The target is the transcriptional repressor NrdR from Chromobacterium violaceum: MKCAFCGNPDTQVIDSRVSEDGSSIRRRRRCPACDKRFTTFETADVRMPQVVKTAGHRSEFDIEKVRTSFLRALHKRPVSTTLVDEAIDRICHKLLQLGEREVSSRQIGEMVMNELARLDKVAYVRFASVYRSFQDISEFTDAIKEIQKSSH

The starting binder is a nanobody (VHH): QVQLQESGGGLVQPGGSLRLSCAASGFNFSRNDMSWVRQAPGEGREWVSDIDAFFEWPFYADSVKGRFTIARDNVKNTLYLLMDSLKSDDTAVYYCAREVYSSSGGEPVREIHWGQGTQVTVSS

Predicted starting complex, target first:
Amino acid sequence: MKCAFCGNPDTQVIDSRVSEDGSSIRRRRRCPACDKRFTTFETADVRMPQVVKTAGHRSEFDIEKVRTSFLRALHKRPVSTTLVDEAIDRICHKLLQLGEREVSSRQIGEMVMNELARLDKVAYVRFASVYRSFQDISEFTDAIKEIQKSSH
Amino acid sequence: QVQLQESGGGLVQPGGSLRLSCAASGFNFSRNDMSWVRQAPGEGREWVSDIDAFFEWPFYADSVKGRFTIARDNVKNTLYLLMDSLKSDDTAVYYCAREVYSSSGGEPVREIHWGQGTQVTVSS
Repeated sequence: MKCAFCGNPDTQVIDSRVSEDGSSIRRRRRCPACDKRFTTFETADVRMPQVVKTAGHRSEFDIEKVRTSFLRALHKRPVSTTLVDEAIDRICHKLLQLGEREVSSRQIGEMVMNELARLDKVAYVRFASVYRSFQDISEFTDAIKEIQKSSH
Repeated sequence: QVQLQESGGGLVQPGGSLRLSCAASGFNFSRNDMSWVRQAPGEGREWVSDIDAFFEWPFYADSVKGRFTIARDNVKNTLYLLMDSLKSDDTAVYYCAREVYSSSGGEPVREIHWGQGTQVTVSS
């Protein structure tokens, strides 16, 4: 790795420590040319899949669009931002585990619905009524009954 | 009855900017993906941009990517297209569009609802 001070390309690692959460490696380096020391951090470079439509149109994954959908569904609901952040982290983890370069907006929507069902049943119904485009009243009524059963 | 009404077109110089609007009524706007399509004189219709209903994922044709921005306001039931760095090739009638699928006897029937269009002319 290049020296941050003199540009010598061959710096030496003299110490490595894994961060407290295990997600990064802190390395202490020494330049043999100028004898200065500096610290570097190594983290995983992971890319979220692109969002696609059926016609092959693509958009970059934007975690804030997912967060906004949770906040709309959870408006005035007693659910902490910590729980929302954890749900979003689970969705991102599932997307990375799939290993695909692309994901549909529909797949993301199903993941959000599954998390909302765990967080707040009213928010789940709000999201589901918009997202699934229920074709008749019986489908909507069945969704309400499932929520009421889970409340007991 | 579905209605789509485009506005905001006009005459601009190359490098100029315009903001198109599409007022929607007669359907649940927040549940529908929406798109912009354009038609230059003597040409077929060309897809320009889509926006997803639920997450608002934007999608762009390569010819407009980086220059155009699609947005929606689900409270006002309005679709927008912000056009920057306009070129003569962008001269067209711009249509707001919605694709509808209906079932009749178990077979899906595809319908496309178009607005009247708004003229965009880019010339010196």

The site combines a strand region of NrdR, around K53 and H57, with a helical surface that includes V66, R72, I108 and V130. Binder D33 and D50 form salt bridges with target K53, while the CDR2 aromatics F54, F55, W57 and F59 spread across both regions. Numbering is sequential along each chain, not an antibody scheme. All structures and outcomes here are computed rather than measured, with each effect inferred by comparing modelled complexes. Each design mutates the best binder so far, called the template.

The first design makes two mutations, F to M at position 55 and P to T at position 58, and is predicted to strengthen binding. Flexible M55 keeps the ring's contacts with target S69, I108, G109 and V112 and adds V66. T58 retains the backbone hydrogen bond to target S59 and gains a hydrogen bond to K65, something a proline side chain cannot offer. The pose also shifts, and neither mutation can be credited alone. This becomes the template.

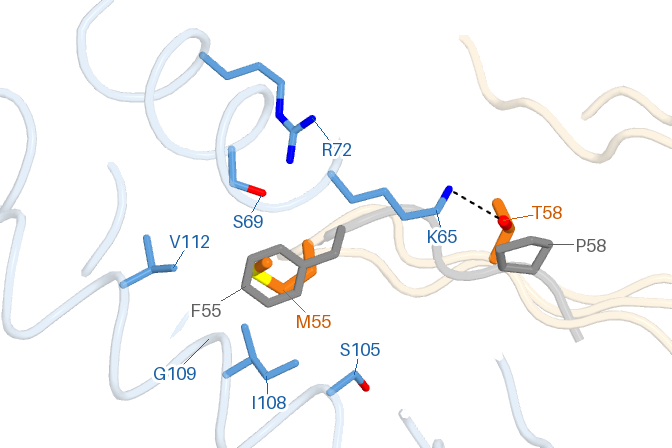
F to M at 55 and P to T at 58, with old side chains gray, new ones orange, and target residues including K65, S69 and I108 blue. Here and below, any dashes link polar atoms that lie close in one sampled model; the text counts only contacts that most of the models share.

Changing E to S at position 107 leaves predicted binding about the same. Neither side chain at this CDR3 position makes a lasting contact with NrdR, which probably explains why the charge is dispensable. The template stays.

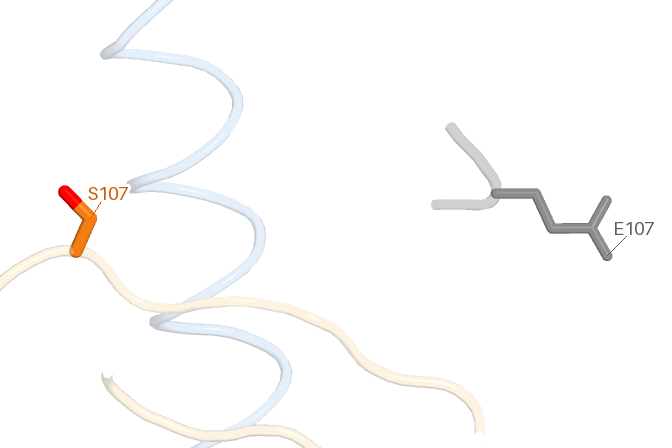
E to S at 107, with the old binder overlaid on the new pose and no target residue near enough to draw.

Combining F to S at position 54 with M to F at position 55 is also roughly neutral. Serine gives up packing against target M113, V130 and Y131 but adds a backbone hydrogen bond to S69, while F55 keeps methionine's partners and reaches target F127. Elsewhere, binder R31 gains contacts and E56 loses its salt bridge to target R72. These changes may offset one another, and neither mutation is kept.

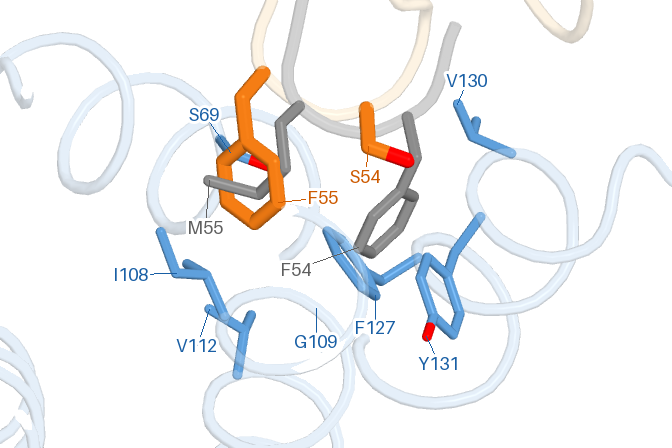
F to S at 54 and M to F at 55, near target S69, V112, F127 and Y131.

With M to N at position 55 and E to W at position 56, the design ranks lower. Short, polar asparagine only grazes the largely nonpolar surface that methionine covers. Tryptophan still lies against target R72 but cannot replace glutamate's salt bridge. Either loss could account for the result.

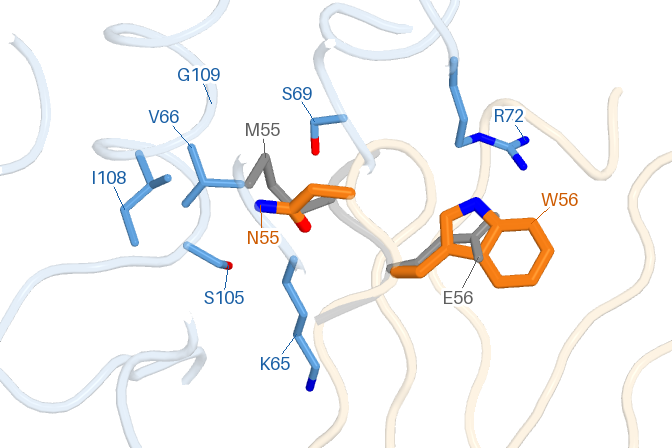
M to N at 55 and E to W at 56, near target V66, S69, R72 and I108.

V to I at position 109 makes no appreciable predicted difference and is not carried forward. This CDR3 residue has no consistent contact with the target in either form. The backbone hydrogen bond from binder T58 to target S59 drops out, without an evident cost.

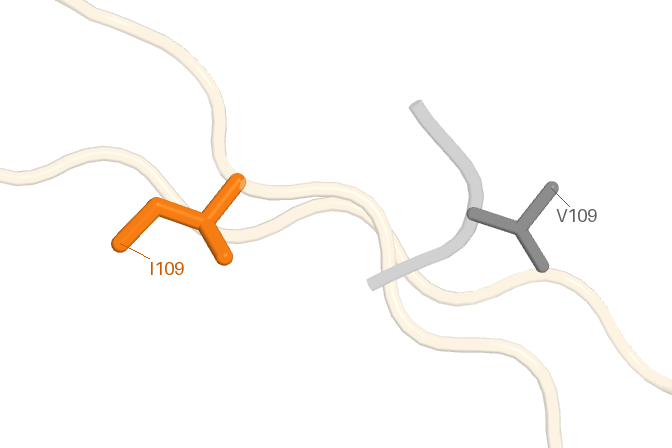
V to I at 109, with the old binder superimposed on the new pose and no target residue within drawing range.

E to L at position 56 together with F to H at position 59 gives a large predicted loss. In the template, E56 pairs with target R72, and F59 lies across target V51 to K53 and H57 to S59. The variant cannot be placed reliably, so its contacts are unknown, but removing a charge pair and substituting a smaller, more polar ring are both plausible causes.

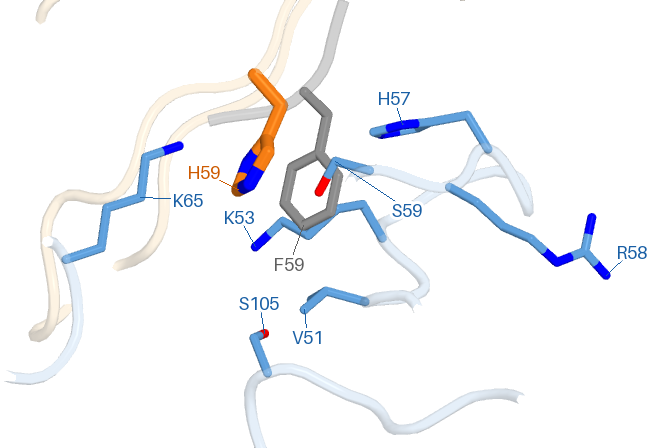
F to H at 59, with target V51, K53, H57, R58 and S59.

Mutating D to Q at position 50 and T to W at position 58 is predicted to impair binding severely. Template D50 sits against target K53 and hydrogen bonds to H57, while T58 bonds to target S59 and K65. Again no dependable pose emerges. Glutamine removes a negative charge beside a lysine, and tryptophan may be too bulky for threonine's place.

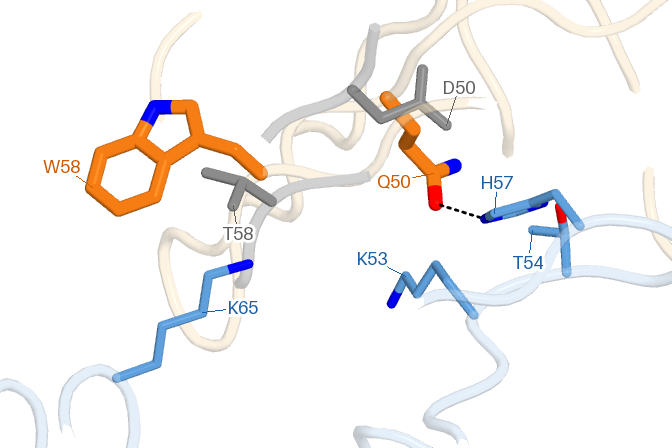
D to Q at 50 and T to W at 58, near target K53, H57 and K65.

For F to Y at position 54 plus M to N at position 55, the predicted effect is strongly negative. Both template residues cover hydrophobic parts of the target helices, including F127 and V130 for position 54 and I108 and V112 for position 55. Burying polar groups there may be costly, though the modelled pose is too uncertain to show this.

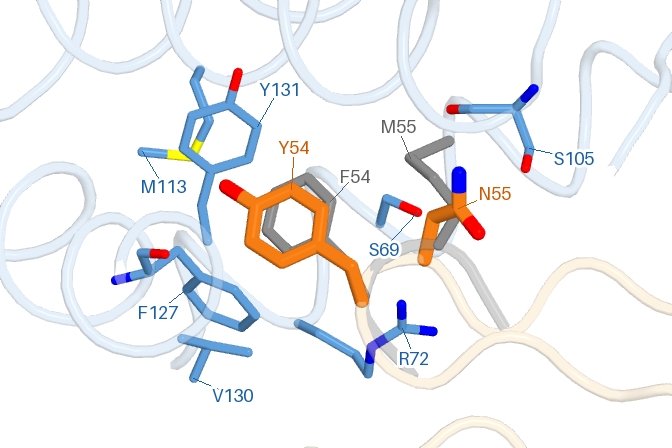
F to Y at 54 and M to N at 55, laid onto the template's pose near target S69, M113, F127 and Y131.

F to L at position 54, on its own, is predicted to improve binding. Leucine keeps the packing against target F127, V130 and Y131, but loses M113 and the backbone hydrogen bond to R72. Among the nearby changes, binder M55 trades target G109 for F127, and binder E56 gains a backbone hydrogen bond to target K65. A smaller hydrophobic residue may let the loop settle better. This design is the new template.

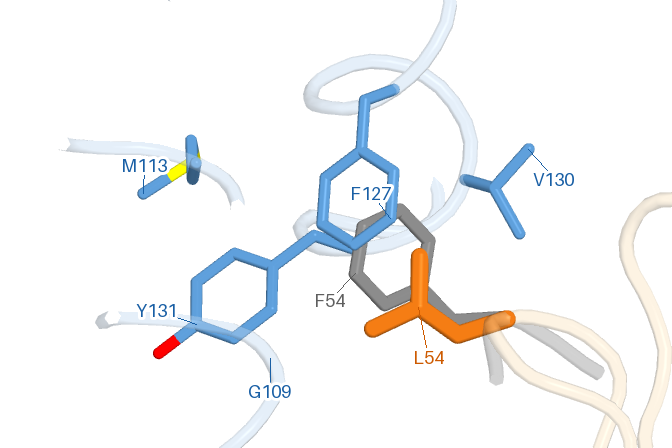
F to L at 54, beside target M113, F127, V130 and Y131.

A design with D to H at position 50 and A to I at position 53 ranks far lower. Histidine only brushes target K53, where aspartate has a salt bridge to it and a hydrogen bond to H57. The salt bridges from binder E99 to target K53 and from binder E56 to target R72 also disappear. Position 53 hardly reaches target V130 either way, so the contacts point toward position 50 without isolating it.

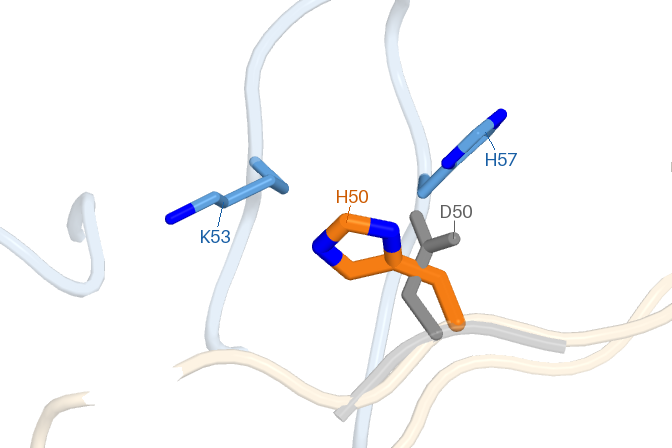
D to H at 50, with target K53 and H57.

D to E at position 33 is predicted to weaken binding greatly. Its salt bridge to target K53 survives, but the pose shifts, binder E99 loses its own bridge to that lysine, and binder M55 leaves target F127. New contacts with target F134 and S105 evidently do not compensate. The likely lesson is that when several acids share one lysine, a single extra methylene can upset the arrangement.

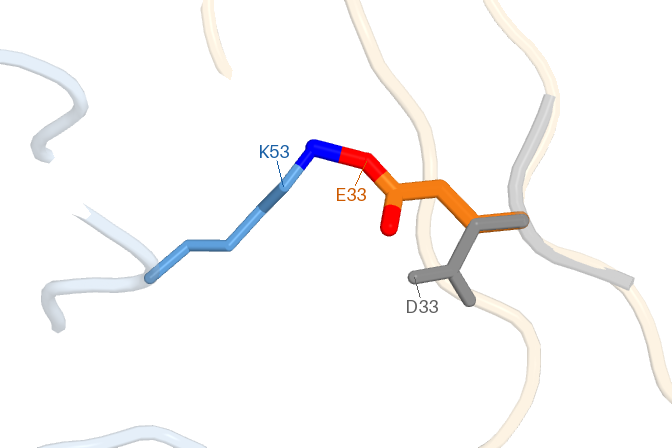
D to E at 33 beside target K53, with the old binder overlaid on the new pose.

Pairing R to M at position 31 with F to T at position 59 produces a large predicted loss. M31 packs against target S133, which arginine only skims. T59 keeps target K53, H57 and R58 but no longer covers V51, V52 or S59, and binder D33 loses its salt bridge. Threonine probably cannot span the strands as a phenyl ring does, although position 31 may contribute.

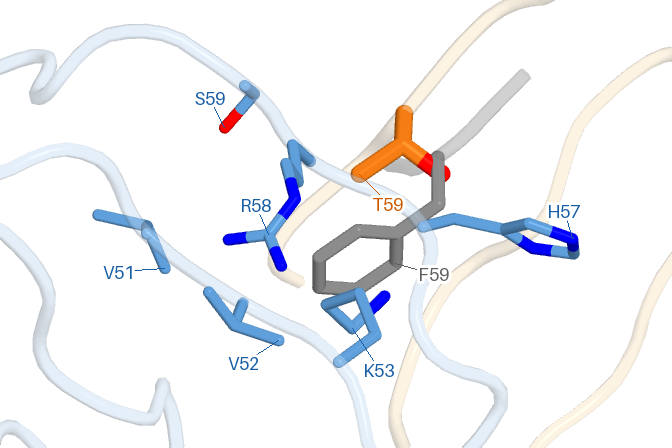
F to T at 59, against target V51, V52, K53, H57, R58 and S59.

W to K at position 57 ranks far below the template. Tryptophan contacts target V51, F61, D62, K65, V66 and I108, linking the strand and helical regions. The lysine variant has no trustworthy pose, presumably because a narrow, charged chain cannot replace a broad ring on this partly hydrophobic surface.

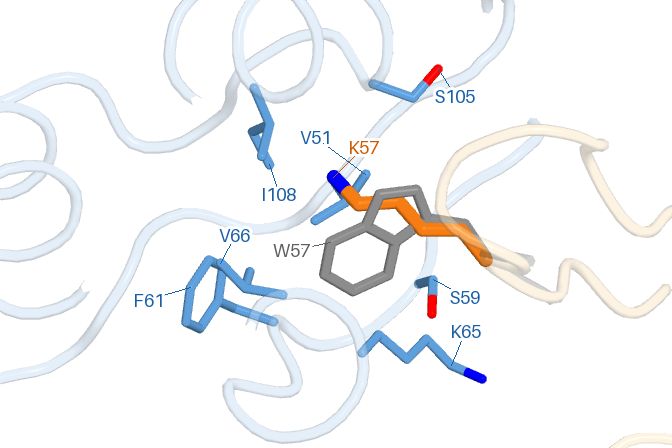
W to K at 57, laid onto the template's pose among target V51, F61, K65, V66 and I108.

M to T at position 55 with W to I at position 57 also has a strongly negative predicted effect. The template residues share target V66 and I108, and both replacements are shorter and beta-branched. They may leave that patch underfilled, but there is no reliable pose to confirm it.

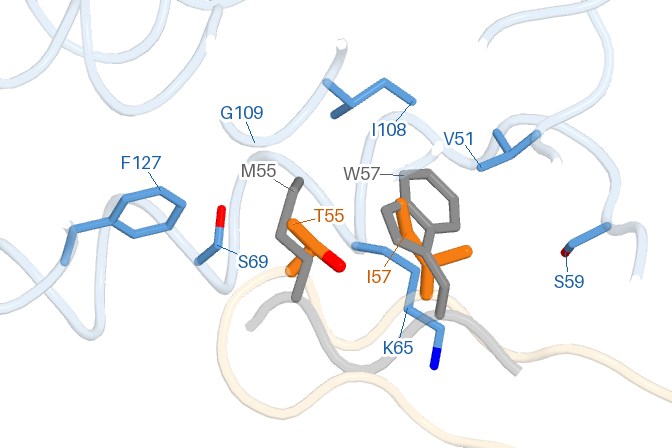
M to T at 55 and W to I at 57, near target V51, K65, I108 and F127.

M to T at position 55 alongside E to Q at position 99 is predicted to weaken binding. Threonine makes only glancing contact with the helices that methionine packs against. Neutral Q99 loses the salt bridge to target K53, as does binder D50, although binder D52 gains one. Poorer packing and rearranged charge pairs may both matter.

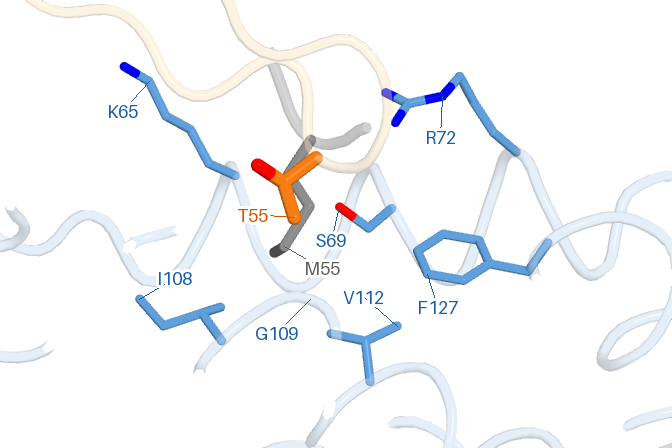
M to T at 55, near target S69, I108, V112 and F127.

The best design overall carries F to L at position 54, F to M at position 55 and P to T at position 58. It ranks far higher than the start, with moderate confidence in its predicted interface. Its sequence is: QVQLQESGGGLVQPGGSLRLSCAASGFNFSRNDMSWVRQAPGEGREWVSDIDALMEWTFYADSVKGRFTIARDNVKNTLYLLMDSLKSDDTAVYYCAREVYSSSGGEPVREIHWGQGTQVTVSS

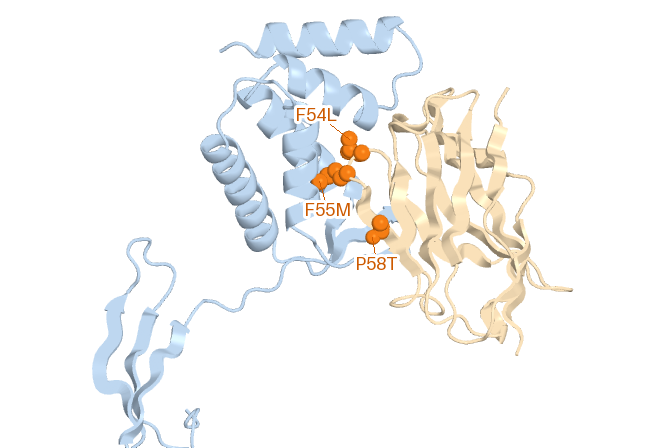
The final complex, with the target pale blue, the binder pale orange and side chains that differ from the start as orange spheres.

Against this site, the predictions favor a hydrophobic CDR2 core: leucine at 54 against target F127, V130 and Y131, a sizeable nonpolar residue such as methionine at 55, and the broad rings of W57 and F59 reaching to the strands. Around that core they favor binder D33, D50 and E99 gathered on target K53, binder E56 paired with target R72, and a small polar residue such as threonine at 58. They disfavor lysine at 57 and even a conservative lengthening of D33. Short polar residues at 55, smaller residues at 59 and removal of the interface acids also look best avoided, though that evidence comes from paired mutations.